User: The target is 2-amino-4-hydroxy-6-hydroxymethyldihydropteridine pyrophosphokinase from Lichenicoccus roseus.

Target sequence: MLILVAVGANLPGPWGDRPITTCLRAVQEVASLPGLRLQAVSAWYGSAAMPPSGQPDYVNGVIRLQGTAQVEPAWLLSALHRIEAAAGRVRSVANAARSLDLDLLAVGDVIRPAGVEPGSGPVLPHPRLAERSFVLQPLRDVCPDWVDPRDGRTVEALIAAVEAAPGPHGCGAASQPLLWNIPQR

Starting nanobody, numbered sequentially along the chain: DVQLVESGGGSVQAGGSLRLSCAASGRTSDILLMAWFRQAPGKEREFVVAILTFNGDASYADSVKGRFTISVDNAKDTVYLQMNSLKPEDTAVYYCAAGSTLPRRPEYFDYWGLGTQVTVSS

Backbone model:
Amino acid sequence: MLILVAVGANLPGPWGDRPITTCLRAVQEVASLPGLRLQAVSAWYGSAAMPPSGQPDYVNGVIRLQGTAQVEPAWLLSALHRIEAAAGRVRSVANAARSLDLDLLAVGDVIRPAGVEPGSGPVLPHPRLAERSFVLQPLRDVCPDWVDPRDGRTVEALIAAVEAAPGPHGCGAASQPLLWNIPQR
Amino acid sequence: DVQLVESGGGSVQAGGSLRLSCAASGRTSDILLMAWFRQAPGKEREFVVAILTFNGDASYADSVKGRFTISVDNAKDTVYLQMNSLKPEDTAVYYCAAGSTLPRRPEYFDYWGLGTQVTVSS
């Protein structure tokens, strides 16, 4: 069963002072959950407006996993929240700095609408994935043939739609892949 | 920064064995996987094997399955490539690579060693 998880970090946390270190630890924690097997990790995308220190303000990626039939969406969402909590995330403060974000993007072809009760489980596919270049670009890296089960749009069609926002800069600051330094020979 | 140093290359007759090592140093927390690539003269660099350092899961190119075995020693930040039943076609410069993604293409690996020569004579 296909599982897609978005991973993001924008500030230092208890696992390290670099967002990429937090993201890589999060990949290991998610891949170690029962019933999951890591299949792919996207390129890591960051801010083009790089600080003078040479580190990006935020880092985003998507991971692809294989899940067994025993992996339930509600259980998986709870497990992701526990990993975020271990990374020092506080969900109760508006605009709070975030050491780690883990978003459940998709579980196979499952479509789950929003519930009205707290703890009703995940909305699937993630309600805002279609609006986010920093999710769609890494999603294409790990699943270029992905189709949104809600409306049949391909990942390429979703990217094109986000890029067609009003005006020449309507998508906002699209993330660029982080091309780590290739060692000089 | 991460630095990778290969060792263990050399010359061997067909059917022989060699063991390559790649020691990583620097910010090794920035590495999710390590891999070996190889390049014969006049050919493109090709994937040989990759390993996820945190759990030891490995994936091999079809041409080396059953003959090559990769392992990791996290206490030393070192991966090893045991190459058995070597063939003249295995003659190449072997490069260690490290990265934070899983695609097995060279452009997805952030760090590279200088390479070690392996020569298999018939």

Model: These structures and outcomes are all model predictions, untested by experiment.

User: In the first trial, how do L32H and F54Y affect the binder's recognition of the target?

Model: Predicted recognition suffers greatly, so the starting design stays the parent, the one each trial builds on. Its Leu32 in CDR1 rests on target Val27, and Phe54 in CDR2 on target Gln28 and Ala31, all in one helix. The variant has no reliable pose. Both substitutions add polarity, which may suit this largely nonpolar patch poorly.

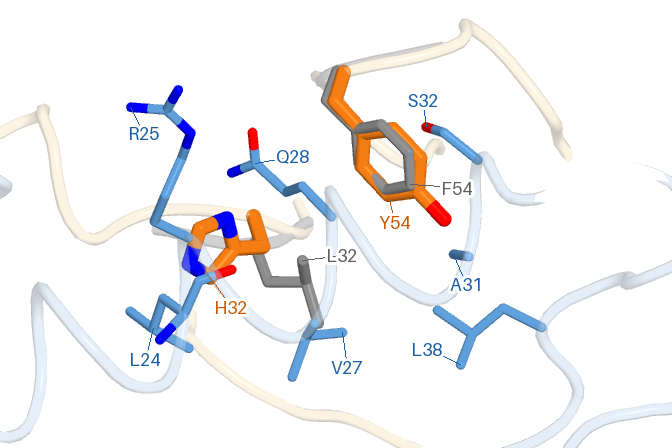
L32H and F54Y overlaid on the parent's pose near target Val27, Gln28 and Ala31, with old side chains gray, new ones orange and target residues blue. Each close-up shows one of several predicted models, with close polar atoms joined by dashes; the text goes by what most predictions agree on, which may be fewer bonds.

User: Does the I31Y, S100M variant show enhanced affinity over the parent?

Model: Yes, predicted affinity is greatly enhanced, and both substitutions are carried forward. In CDR3, Ser100 lay against target Leu24, with a backbone hydrogen bond to Trp44. Met100 keeps both and adds packing against target Ile20, Trp44 and Trp180. In CDR1, Ile31 had no stable contact, while Tyr31 grazes target Leu24 and Gln28, and binder Leu32 now packs against those two as well. A long, flexible methionine filling a hydrophobic site is the likeliest explanation, though tyrosine may contribute.

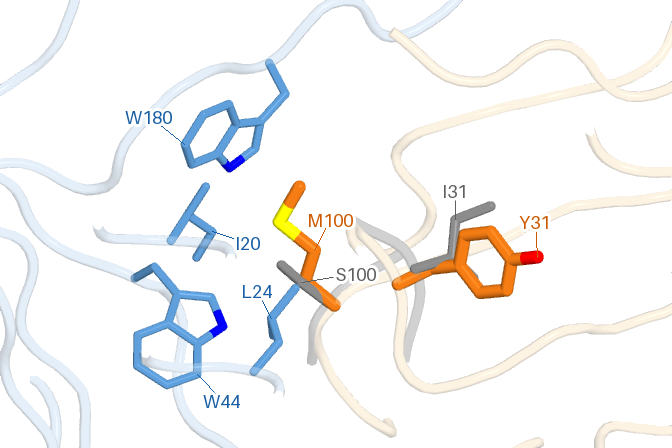
S100M and I31Y, with target Ile20, Leu24, Trp44 and Trp180.

User: After R27F, S29I, L32M and F54N, how well does this binder bind?

Model: Probably far less well, and the parent stays. In CDR1, its Arg27 forms a salt bridge with target Asp17, Ser29 brushes target Thr21 and Leu24, and Leu32 nestles among target Leu24, Val27, Gln28 and Val41. No dependable pose emerges for the variant. Losing the bridge or trading the Phe54 ring for a small amide could each be costly.

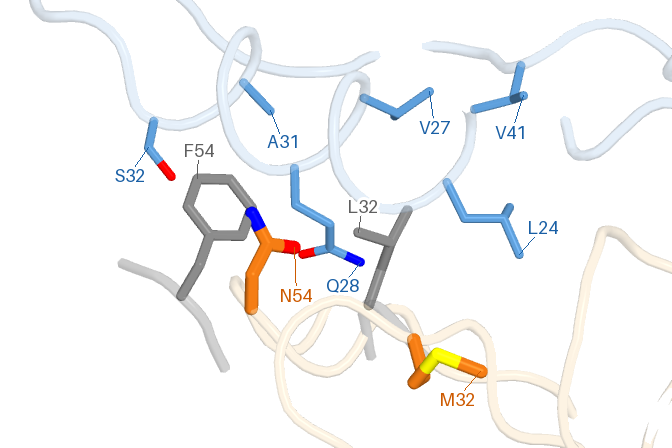
L32M and F54N, with target Leu24, Val27, Gln28, Ala31 and Val41.

User: Could you help me understand the effect of R27K and F54T on recognition?

Model: Modelled recognition falls sharply, so neither is kept. The variant cannot be placed with confidence. Lysine retains the charge that binder Arg27 offers target Asp17, but lacks arginine's flat guanidinium group, and threonine is much smaller than the ring covering target Gln28 and Ala31. Either difference may matter.

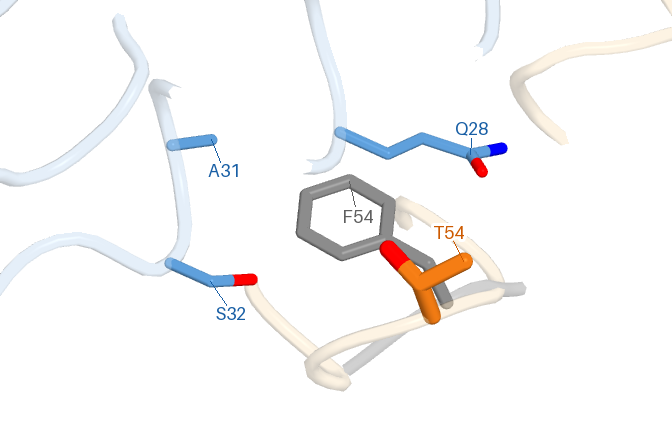
F54T, with target Gln28, Ala31 and Ser32.

User: Does D30P with Y111M enhance affinity over the parent?

Model: No, predicted affinity is much diminished, and both are dropped. Asp30 in CDR1 makes a salt bridge with target Arg18 and a hydrogen bond to Thr21. Proline can do neither, and simply leans on target Thr21 and Leu24. In CDR3, Met111 loses tyrosine's faint contact with target Asn181. The pose shifts, and although binder Thr101 reaches target Trp180, binder Arg27 loses target Asp17 and Arg18. This suggests that Asp30 helps anchor CDR1.

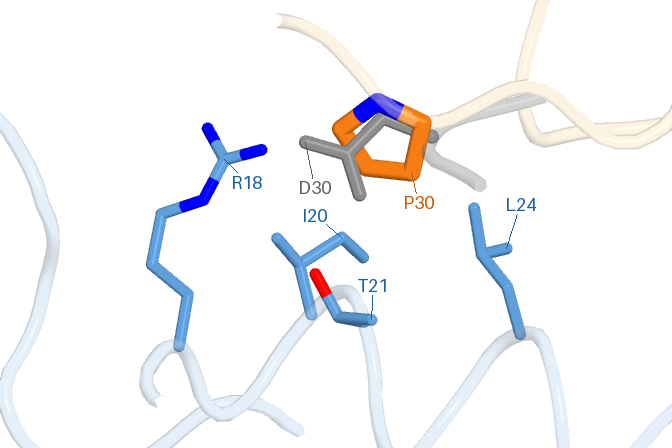
D30P, with target Arg18, Ile20, Thr21 and Leu24.

User: How well does the binder bind after T101E and F109I?

Model: Probably much less well, so the parent stands. Both positions are in CDR3, where Thr101 skims the target from Val41 to Trp44 and Phe109 has no lasting contact. The variant finds no convincing pose. A longer, charged glutamate may fit badly against that stretch, or phenylalanine may support the loop's shape.

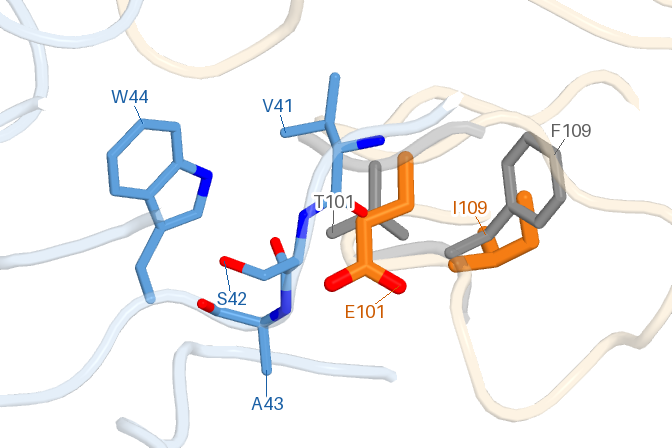
T101E and F109I overlaid on the parent's pose, with target Val41, Ser42, Ala43 and Trp44.

User: What do R27P, Y31Q, L102Y and F109Y do to recognition?

Model: It is predicted to suffer badly, and none is retained. Leu102 in CDR3 sits on the target strand at Leu38, Ala40 and Val41. Tyr102 exchanges Leu38 for Gln39 and adds a backbone hydrogen bond with Val41. However, binder Pro27, Gln31 and Tyr109 make no consistent contact, so the bridge to target Asp17 is gone. As the pose moves, binder Leu32 leaves target Leu24 and Gln28, and Met100 stops packing on target Trp44. One new bond apparently cannot offset these losses.

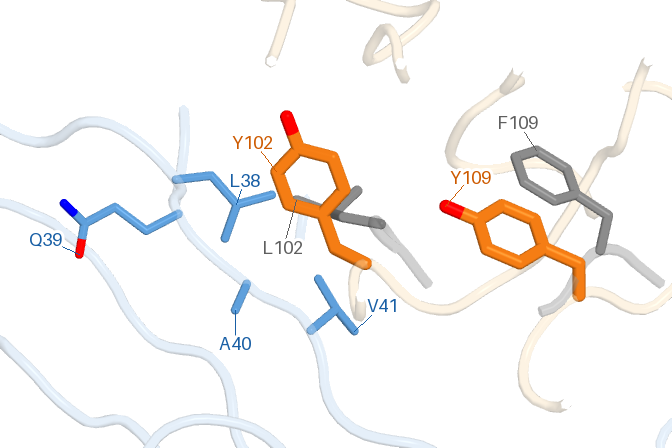
L102Y and F109Y, with target Leu38, Gln39, Ala40 and Val41.

User: Does the Y31F, L52Y, T101I, D110G variant have higher affinity than the parent?

Model: No, computed affinity is far lower, and the variant is set aside. Binder Tyr52 in CDR2 presses more firmly on target Leu38, and binder Ile101 on target Val41, Ser42 and Ala43. Binder Phe31 only brushes target Leu24, while Gly110 in CDR3 gives up aspartate's packing on target Trp180 and just reaches Pro183. In the shifted pose, binder Met100 loses its hydrogen bond to target Trp44, and Leu102 leaves target Leu38 and Val41. The added bulk may displace CDR3.

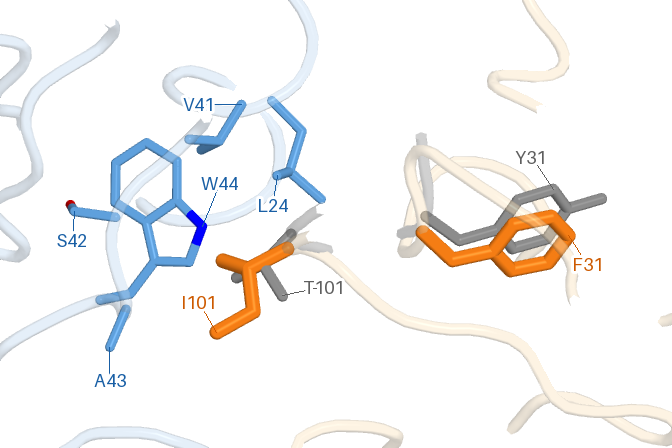
T101I and Y31F, with target Leu24 and Val41 to Trp44.

User: After R104T and D110A, how well does it bind?

Model: Probably better than before, and this becomes the parent. Position 104 in CDR3 has no stable target contact with either side chain, and Ala110 touches target Trp180 more lightly than aspartate did. The pose adjusts, and binder Leu102 gains a backbone-to-backbone hydrogen bond with target Val41. Removing two charges, one beside an aromatic ring, may let the loop settle, but neither substitution can be credited alone.

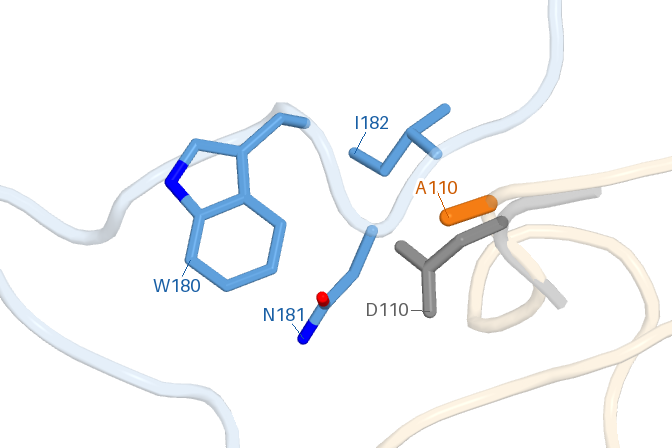
D110A, with target Trp180, Asn181 and Ile182.

User: I wonder how L32F and F54L affect recognition.

Model: Predicted recognition drops steeply, so the parent is unchanged. Binder Phe32 keeps target Leu24, Val27 and Val41 but loses Gln28, while binder Leu54 keeps target Gln28 and loses Ala31. Both remain hydrophobic, which suggests that shape matters along this helix too.

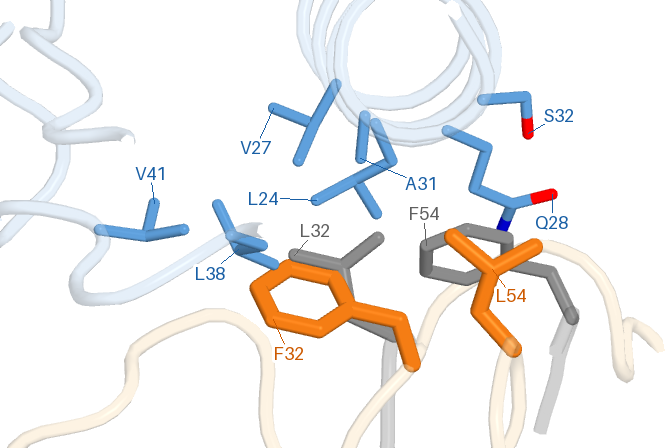
L32F and F54L, with target Leu24, Val27, Gln28, Ala31 and Val41.

User: Is affinity enhanced over the parent with Y31I and A110D?

Model: No, it is predicted to be greatly diminished, and both are discarded. They restore the starting residues. Binder Ile31 loses tyrosine's light touch on target Leu24, Asp110 grazes target Trp180 as alanine did, and binder Arg27 loses its bridge to target Asp17. At least one of Tyr31 and Ala110 evidently matters more than its sparse contacts suggest.

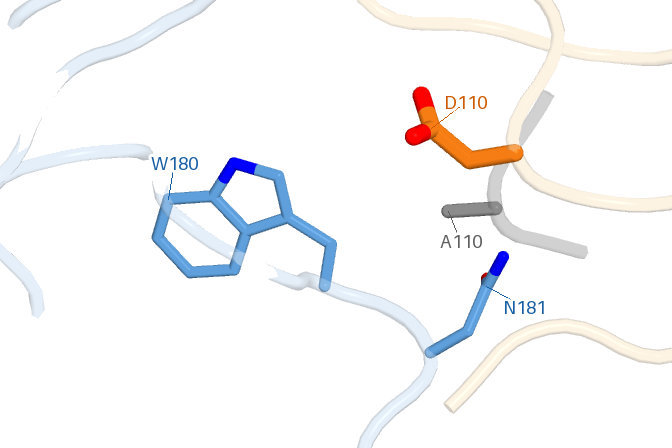
A110D, with target Trp180 and Asn181.

User: How well does it bind after L32F, L52F, F54L and F109P?

Model: Probably far less well, and the parent holds. This repeats the unfavorable L32F and F54L pair, enlarges binder Leu52 where it meets target Leu38, and puts proline where binder Phe109 brushes target Ile182 and Pro183. The pose is now too uncertain to interpret, though proline could distort CDR3.

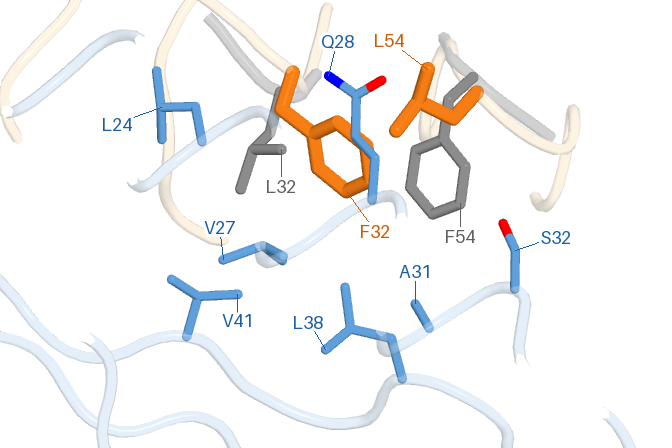
L32F and F54L overlaid on the parent's pose, with target Leu24, Val27, Gln28 and Ala31.

User: Could you explain the effect of S29A, D57S, A58T and P103S on recognition?

Model: Predicted recognition improves, and all four join the parent. Binder Ala29 skims target Thr21 and Leu24 as serine did, CDR2 positions 57 and 58 still have no steady contact, and Ser103 in CDR3 loses proline's slight touch on target Val41. Binder Phe54 takes over target Leu38 from Leu52, Thr101 moves its packing from target Ser42 to Val41, and Leu102 leaves target Ala40. These small exchanges do not clearly explain the gain.

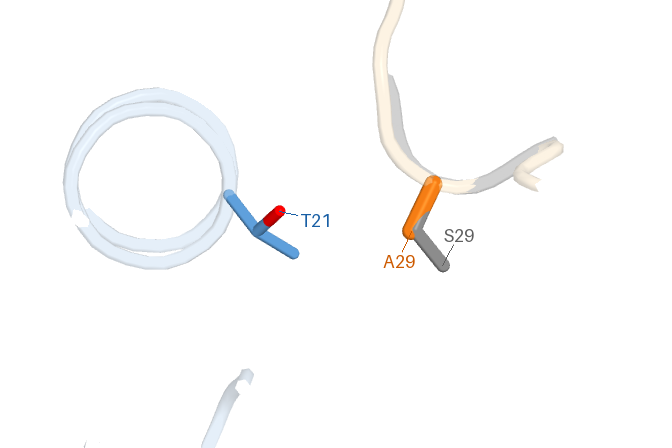
S29A, with target Thr21.

User: Does the F54Q, A110T variant show enhanced affinity?

Model: No, expected affinity is much weaker, and neither is adopted. In the parent, Phe54 spans target Gln28, Ala31 and Leu38, and Ala110 rests against target Trp180. The variant yields no trustworthy pose. Both substitutions bring polar groups to largely nonpolar contacts, which plausibly weakens them.

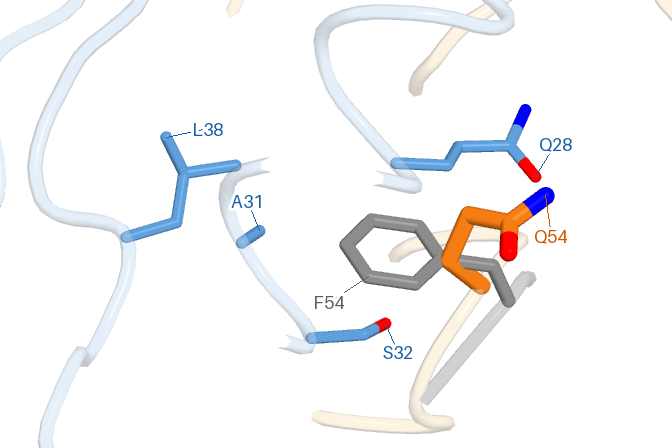
F54Q overlaid on the parent's pose, with target Gln28, Ala31, Ser32 and Leu38.

User: After T101Y and E107V, how well does this binder bind?

Model: Probably much worse, so the parent remains. In its CDR3, Thr101 packs against target Val41 and Glu107 grazes target Trp180. The variant has no well-defined placement. Glutamate, isoleucine and tyrosine at 101 all appear in poorer designs, hinting at limited room, although each came with other substitutions.

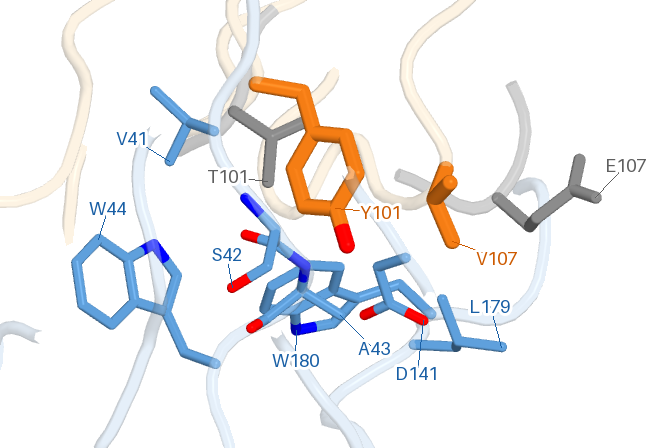
T101Y and E107V overlaid on the parent's pose, with target Val41 to Trp44 and Trp180.

User: How does recognition respond to D30E and F54T?

Model: It suffers heavily in the prediction, and neither is kept. Binder Glu30 preserves the salt bridge to target Arg18 and the hydrogen bond to Thr21. Binder Thr54 holds only target Gln28, losing Ala31 and Leu38, while binder Tyr108 picks up target Ala43. The missing ring is the likelier cause, though glutamate's extra length may also cost something.

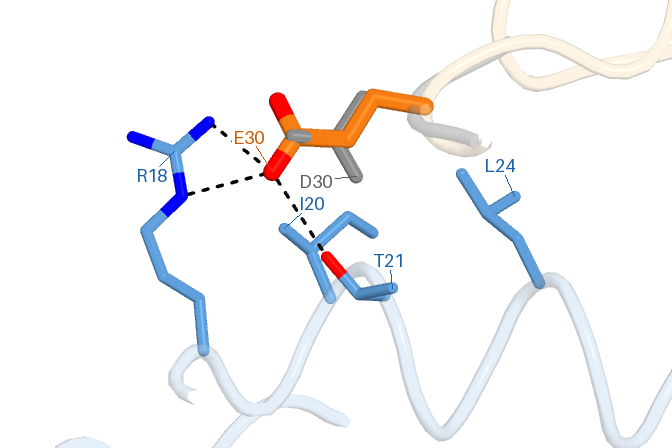
D30E, with target Arg18, Ile20, Thr21 and Leu24.

User: Do R27S and Y31D give enhanced affinity over the parent?

Model: No, predicted affinity is far lower, and both are rejected. No credible pose results. Serine cannot replace binder Arg27's salt bridge to target Asp17 or its packing on Arg18, and aspartate puts a charge where binder Tyr31 brushes hydrophobic target Leu24. Either could unsettle CDR1.

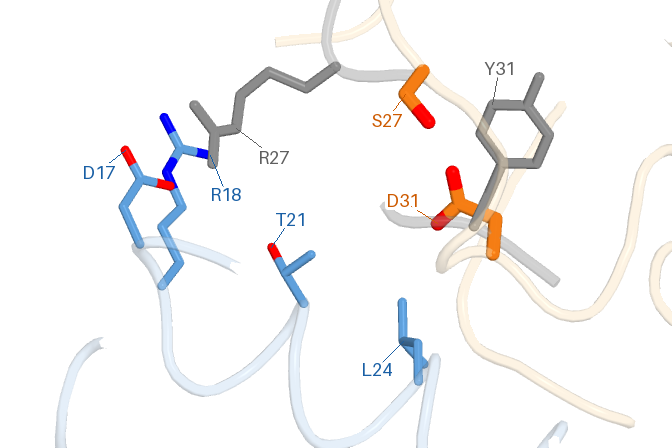
R27S and Y31D overlaid on the parent's pose, with target Asp17, Arg18, Thr21 and Leu24.

User: Which design is best overall?

Model: The one carrying S29A, I31Y, D57S, A58T, S100M, P103S, R104T and D110A. It is predicted to bind far better than the starting design, with a confidently modelled interface.

Final sequence: DVQLVESGGGSVQAGGSLRLSCAASGRTADYLLMAWFRQAPGKEREFVVAILTFNGSTSYADSVKGRFTISVDNAKDTVYLQMNSLKPEDTAVYYCAAGMTLSTRPEYFAYWGLGTQVTVSS

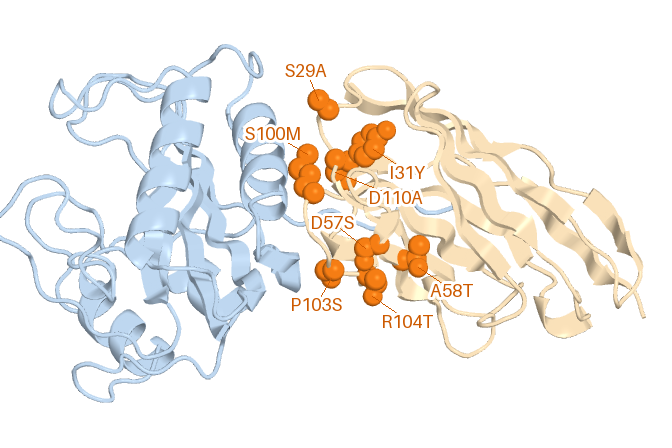
The whole final complex, with the target pale blue, the binder pale orange and side chains that differ from the start as orange spheres.

User: What does this target want from a binder?

Model: The predictions favor hydrophobic packing with a charged edge. Binder position 100 suits a long nonpolar side chain, such as methionine, reaching target Ile20, Leu24 and Trp180 while its backbone bonds to Trp44. Binder Leu32 and the Phe54 ring cover the target helix from Leu24 to Ala31, and a compact Thr101 with Leu102 meets the strand from Leu38 to Val41.

At the edge, they favor binder Arg27 opposite target Asp17, despite the like charge of Arg18 nearby, and binder Asp30 opposite target Arg18 and Thr21. Tyr31 and a small, uncharged Ala110 are worth keeping together. The binder's framework also contributes, with Asp1 pairing with target Arg18 and Trp112 packing on target Pro183.

They disfavor replacing Phe54, Leu32 or Arg27, enlarging Thr101, and putting proline at 30. Every trial combined substitutions, so these preferences for individual positions remain inferences.